# Mutations in a minibinder against a bacterial acyl carrier protein

Target, bacterial acyl carrier protein: MSASQQPPTSSADATAREISEWLKKYMSELLSLPASDINTATTFDRYGLDSSAAVGMTGDLGDWLGIEVDTAAPYEHPTIEKLSRALASDKRLLARRAAQAGKATGS

Starting binder: LFAIIRYLYEKVKRAPSASDFAREDVKRLLGDYFTEKEVDIAVSVLREGVEQGDPEKAYRALLRMGRKAERRMARAANN

Folding the sequences together gives this model.
Amino acid sequence: MSASQQPPTSSADATAREISEWLKKYMSELLSLPASDINTATTFDRYGLDSSAAVGMTGDLGDWLGIEVDTAAPYEHPTIEKLSRALASDKRLLARRAAQAGKATGS
Amino acid sequence: LFAIIRYLYEKVKRAPSASDFAREDVKRLLGDYFTEKEVDIAVSVLREGVEQGDPEKAYRALLRMGRKAERRMARAANN
């Protein structure tokens, strides 16, 4: 039994998937559609997300993530897929997730 | 700030046209608290409230924006 290699278990892909699932659930409840019917590549505008609803969504998303999500974010990243990737790369979120991983590994 | 948001909510309830919410007027009222992008969004929220006949939806959105701006200002004051 020689040396073994374990790659890091945390990744931006896992974070992006987590955010995408949250957004699908949010849109599912907002539109009264099953989450499985929410296409992550369809624009928020095509789902009829107006400015008032976008304000609500970014507010709730920020509360969940523990960072301040720019109210303009769904205009700059107009699909679940794009928004989730953008937030998964956010430096503030990466720093929070790294701190959480450090706590989980010990004192 | 929240008195301004209440004033805008009451104006949405009485406005006959979305054009009653010119960007320049909204910026004058909210610009000390909101970024330029947030002013643009607030204009859209107010106009939607009139167009959809749903001033309560507009009010809830403005309140969320106001709480966010208040938190931002509180963090800046702590520096």

All structures and outcomes here are computed predictions of the interface, and none is an experimental measurement.

## Around the target's E68 and A72

The first mutant, I41L with K68Q, performs on a par with the starting design in silico. On binder helix 3, I41 rests against the target's T71, A72 and Y75, whereas leucine meets S51, V55 and T71. On helix 4, Q68 keeps the lysine's hydrogen bond to the backbone of target V69 and trades a bond to the T71 side chain for one to its backbone. Neither mutation is kept.

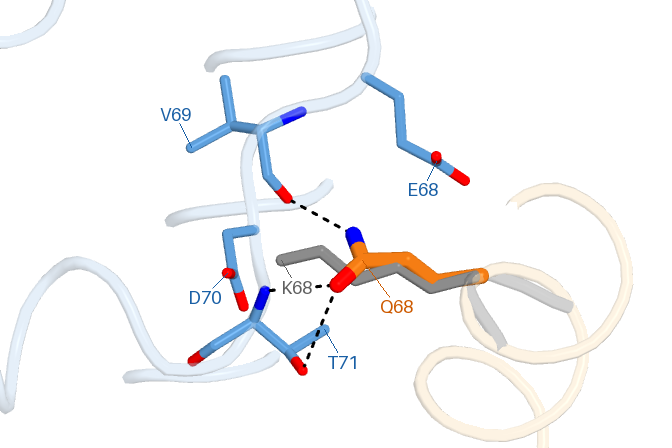
K68Q beside target E68, V69, D70 and T71, with the old binder laid onto the new pose (old side chain gray, new orange, target blue). Only one of the repeated predictions is pictured each time, with dashes for its possible hydrogen bonds; a bond that most other predictions lack is treated as absent in the text.

K37Q with A58P and R72Q underperforms severely in silico and yields no reliable placement on the target. Glutamine cannot replace the salt bridge from binder K37 to target E76. Binder A58 and R72 only graze the target, but proline may disrupt helix 4. The starting design remains the running best.

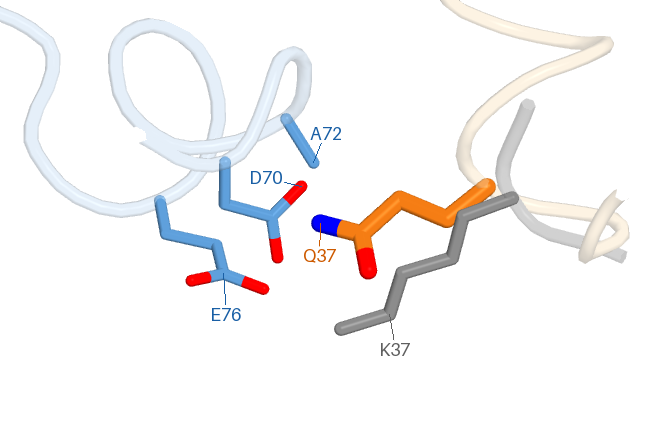
K37Q overlaid on the earlier pose, near target D70, A72 and E76.

## Around the target's D50 to V55

The V45L, E48P and R64E mutant falls far below the running best, its binding mode unresolved. Binder V45 lies against target S51, and E48 hydrogen-bonds to S51 and S52, which a proline side chain cannot do. R64E turns a salt bridge with target D60 into a potential repulsion. Any of the three could contribute.

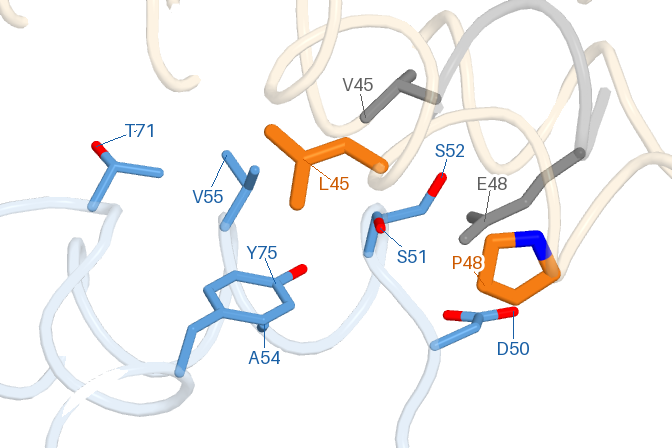
E48P and V45L overlaid on the earlier pose, near target D50, S51, S52 and V55.

Combining V45A, E48R and R75N also underperforms by a wide margin, without a dependable pose. Arginine might seem to suit the nearby target D50, but it lacks the carboxylate that accepts hydrogen bonds from the serines. Alanine offers target S51 less surface, and asparagine forfeits the salt bridge to target E68.

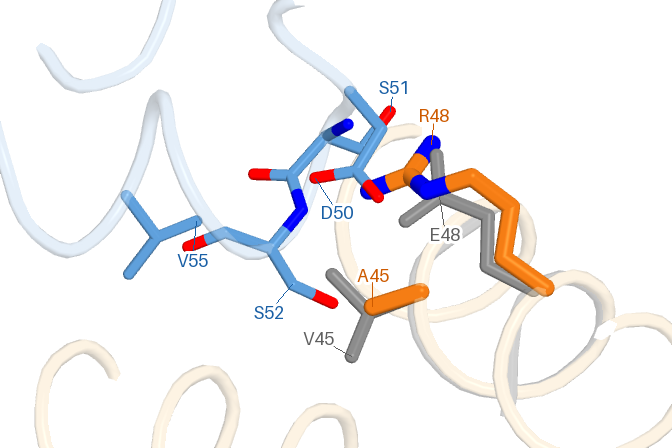
E48R and V45A overlaid on the earlier pose, near target D50, S51, S52 and V55.

K57S with M65F, both on helix 4, does much worse in silico and cannot be placed with confidence. Serine gives up the salt bridge to target D50, and a rigid ring may fit against target V55 less readily than flexible methionine.

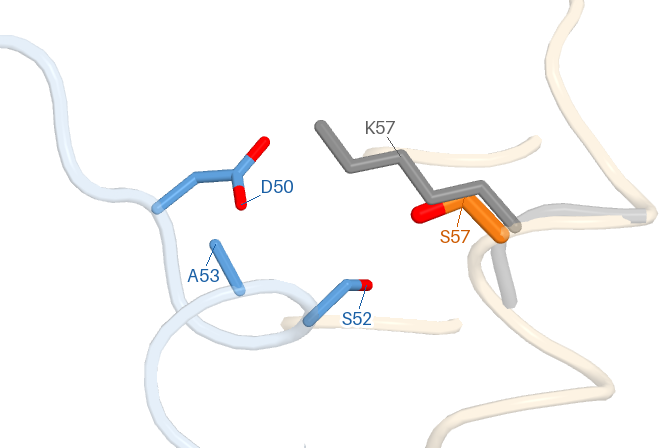
K57S overlaid on the earlier pose, near target D50, S52 and A53.

## The target's acidic loops

E38H with I41L and K68Q outperforms the starting design in silico and becomes the running best. Binder E38 has no persistent contact, whereas H38 hydrogen-bonds to target D70 and touches A72. L41 and Q68 sit much as in the first mutant. Since that pair alone made no difference, the gain points to E38H, at least in their company. Histidine probably helps by replacing a negative charge near D70 with a hydrogen-bond donor.

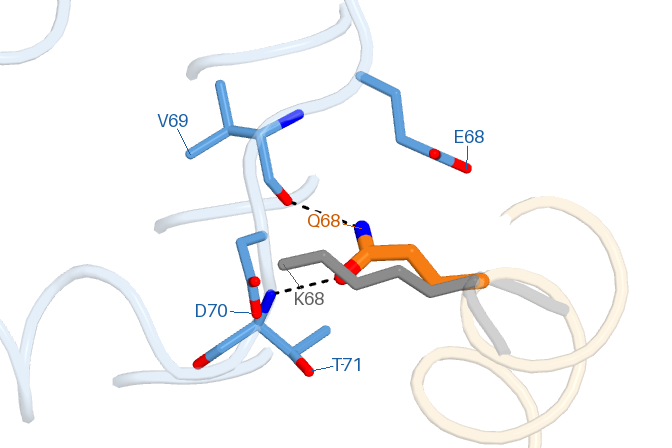
K68Q with target E68, V69, D70 and T71, the old binder laid onto the new pose.

The L41F, R64K and Q68E mutant underperforms heavily, and its pose is uncertain. Phenylalanine may crowd the leucine's site among target S51, V55 and T71, and lysine may not reproduce the arginine's fit along V55, G59 and T71. Glutamate would bring negative charge up to target E68 and D70.

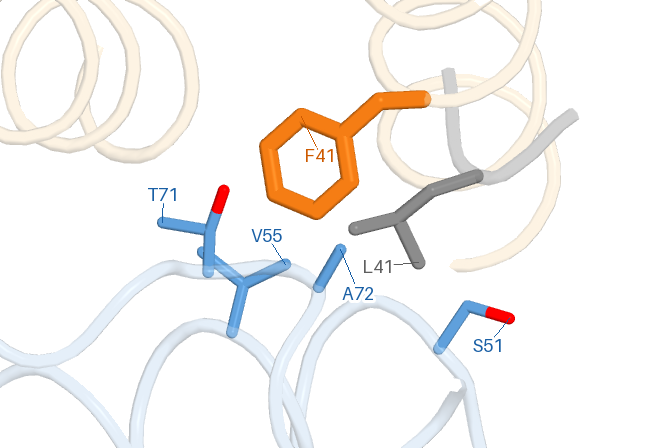
L41F overlaid on the earlier pose, near target S51, V55, T71 and A72.

Q52I with Q68K lands far behind the running best, with no trustworthy model of the complex. Isoleucine cannot make the hydrogen bond from binder Q52 to target D50. Lysine lacks the amide that pairs with the backbone of target V69 and T71, although the starting design accommodates it.

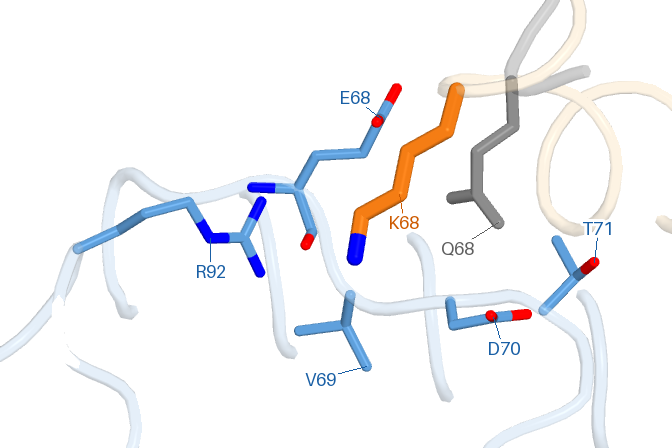
Q68K overlaid on the earlier pose, near target E68, V69, D70 and T71.

For Q52D with R71T, the outcome is again a large drop in silico. Aspartate swaps the hydrogen bond to target D50 for a close pairing of like charges. Threonine hardly reaches target E68, where arginine made a salt bridge, and binder E48 loses a hydrogen bond to target S52. Both mutations plausibly weaken the match to the target's acidic residues.

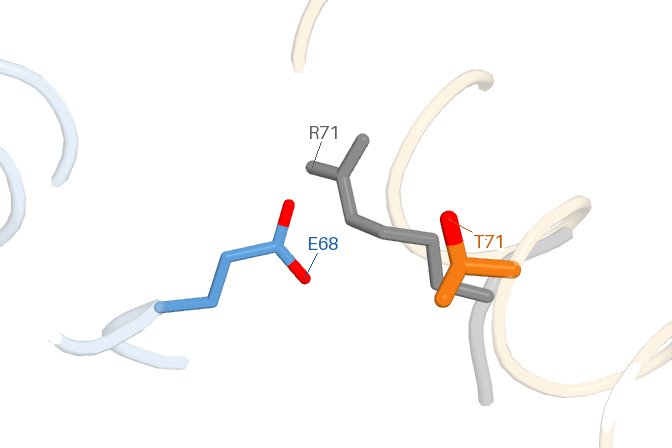
R71T beside target E68.

## Helix 3 against the target's S51 and Y75

R6Y with V45I outperforms the running best in silico, and both mutations are carried forward. Position 6, on helix 1, has no lasting target contact as either residue. I45 meets target S51 as valine did, perhaps more snugly with its extra carbon, and binder Q68 gains a hydrogen bond to target T71. These small differences do not reveal which mutation matters.

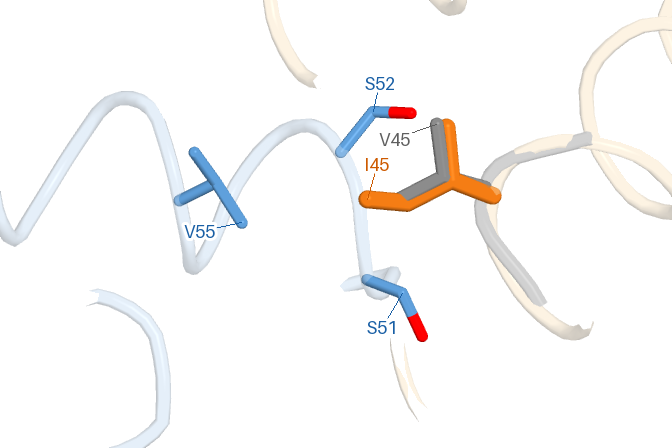
V45I with target S51, S52 and V55.

L41Y paired with Q68K underperforms sharply and has no convincing pose. In the running best, L41 nestles among target S51, V55, T71 and Y75. Tyrosine, like phenylalanine earlier, may be too bulky there, but the loss of the glutamine's hydrogen bonds could also be responsible.

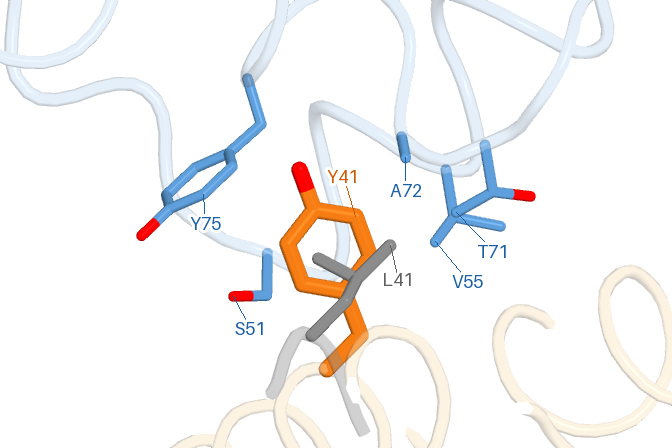
L41Y with target S51, V55, T71, A72 and Y75.

The A3H, S44L and Q52H mutant outperforms in silico and takes over as the running best. Binder S44 hydrogen-bonds to target Y75, whereas leucine lies against that residue, a nonpolar contact suited to an aromatic ring. H52 preserves the hydrogen bond to target D50 and adds packing against it. Position 3 stays out of steady contact. Some contacts are lost, including that of binder L41 with target S51, and no single mutation can be credited.

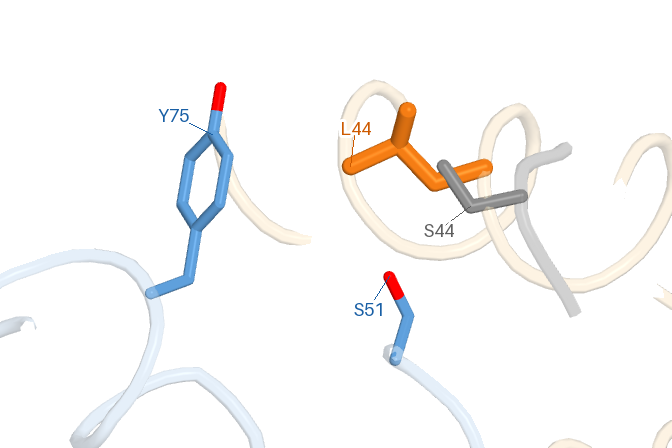
S44L with target S51 and Y75.

## Across helices 3 and 4

I45S with R64N and R71A performs far worse than the running best, leaving the binder's position undetermined. All three shorten a contacting side chain. Serine withdraws nonpolar surface from target S51, asparagine probably cannot span V55, G59 and T71, and alanine removes a salt bridge to target E68.

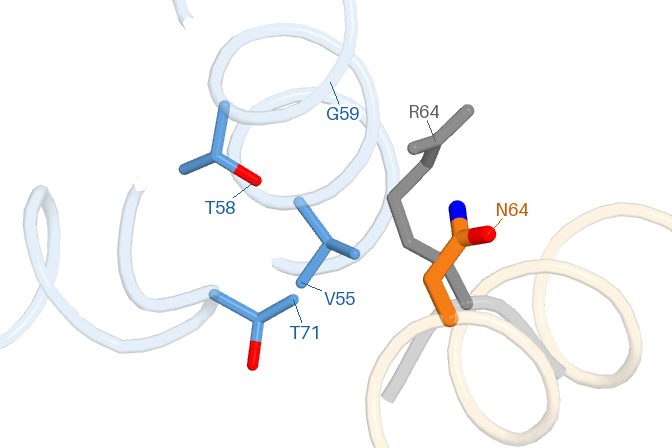
R64N overlaid on the earlier pose, near target V55, T58, G59 and T71.

H38E with L41I, which restores two starting residues, underperforms greatly in silico. Glutamate replaces the hydrogen bond to target D70 with a like-charge encounter. L41 now lies on target V55 and A72, but isoleucine shifts to A72 and Y75. Binder L44 loses its contact with Y75, and binder H52 its hydrogen bond to target D50.

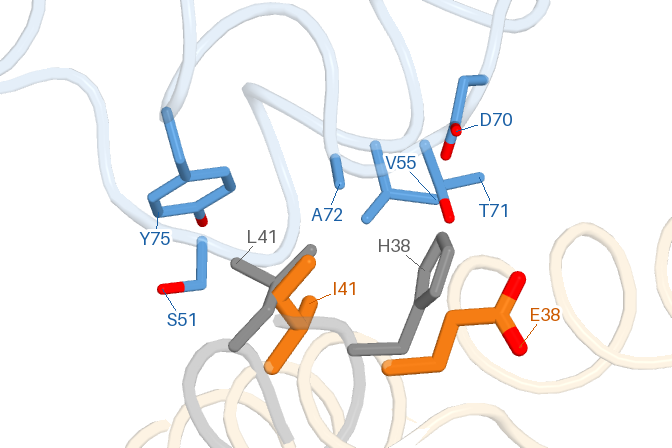
L41I and H38E with target V55, D70, A72 and Y75.

H3A with L41I underperforms too, though less steeply. Position 3 makes no stable contact either way. Isoleucine again leaves target V55 for Y75, and the same L44 and H52 contacts disappear, suggesting that it competes with L44 for the tyrosine. That could explain why leucine seems preferable here although the first mutant showed no advantage. The milder decline with H38 retained supports a role for that histidine.

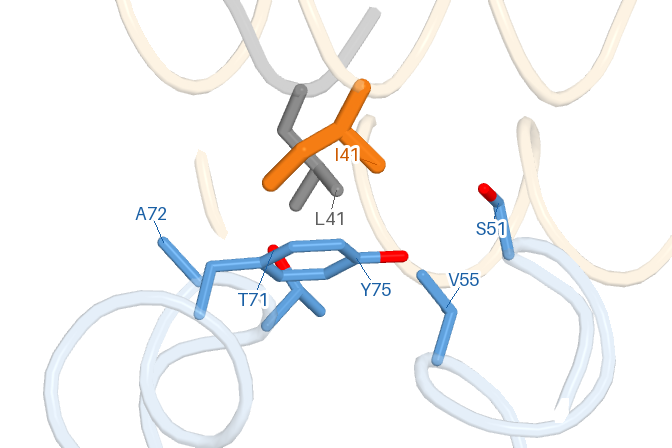
L41I with target V55, T71, A72 and Y75.

The E48K, H52N and R71P mutant trails the running best by a long way, with no credible pose. Lysine removes the carboxylate that hydrogen-bonds to target S51, and asparagine may be too short to engage D50. Proline abolishes a salt bridge to target E68 and may distort helix 4.

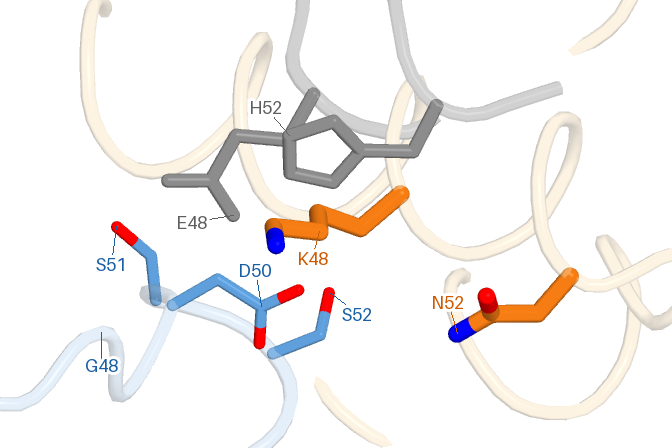
E48K and H52N overlaid on the earlier pose, near target D50, S51 and S52.

L44S with Q68K underperforms substantially in silico. Serine leaves target Y75 and only brushes S51. Lysine makes glancing contact with target T58, G59, E68 and V69, without the glutamine's hydrogen bonds, and binder H52 disengages from target D50. The losses at both ends suggest that the binder has shifted.

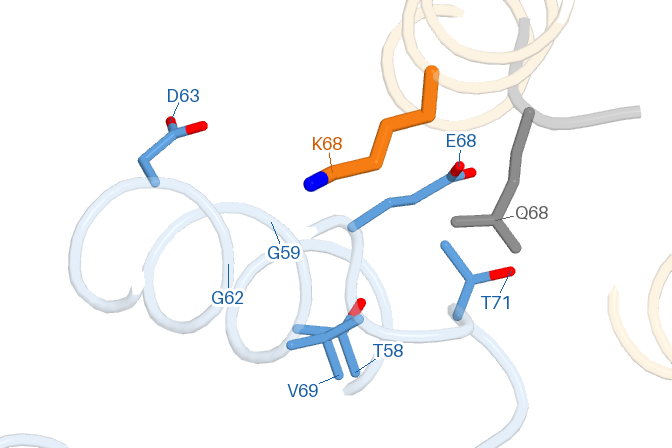
Q68K with target T58, G59, E68, V69 and T71.

## The interface as a whole

The best design overall carries A3H, R6Y, E38H, I41L, S44L, V45I, Q52H and K68Q. It far outperforms the starting design in silico, and its interface is predicted with confidence.

Final binder: LFHIIYYLYEKVKRAPSASDFAREDVKRLLGDYFTEKHVDLAVLILREGVEHGDPEKAYRALLRMGRQAERRMARAANN

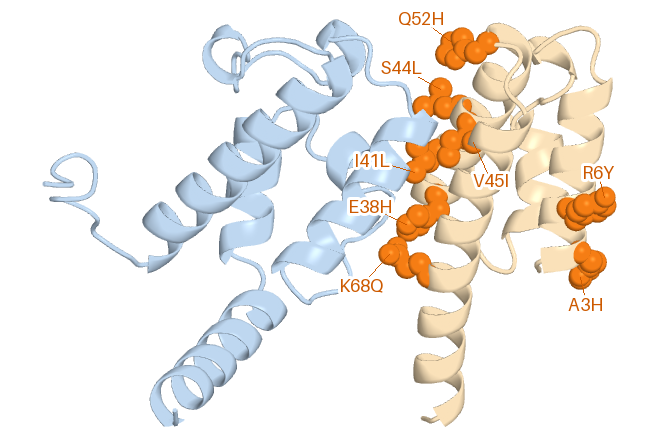
The final complex, with the target pale blue, the binder pale orange and side chains that differ from the start as orange spheres.

The predictions favor an aliphatic center on binder helices 3 and 4: L41 and M65 against target V55, L44 against Y75 and I45 against S51, with the long R64 side chain lying along V55, G59 and T71. Around it, they favor positive charges and hydrogen-bond donors facing the target's acidic residues. Binder K37 pairs with target D70 and E76, H38 with D70, H52 and K57 with D50, and R71 and R75 with E68. Binder Q68 supplies an amide for the backbone of target V69 and T71, while E48 hydrogen-bonds to target S51 despite the nearby D50.

The predictions disfavor acidic side chains at binder positions 38, 52, 64 and 68, aromatic rings at 41 and 65, small residues at 44 and 45, basic residues at 48, lost salt bridges and prolines within the contacting helices. Most of these preferences are inferred from combined mutations, with histidine at 38 the most directly supported.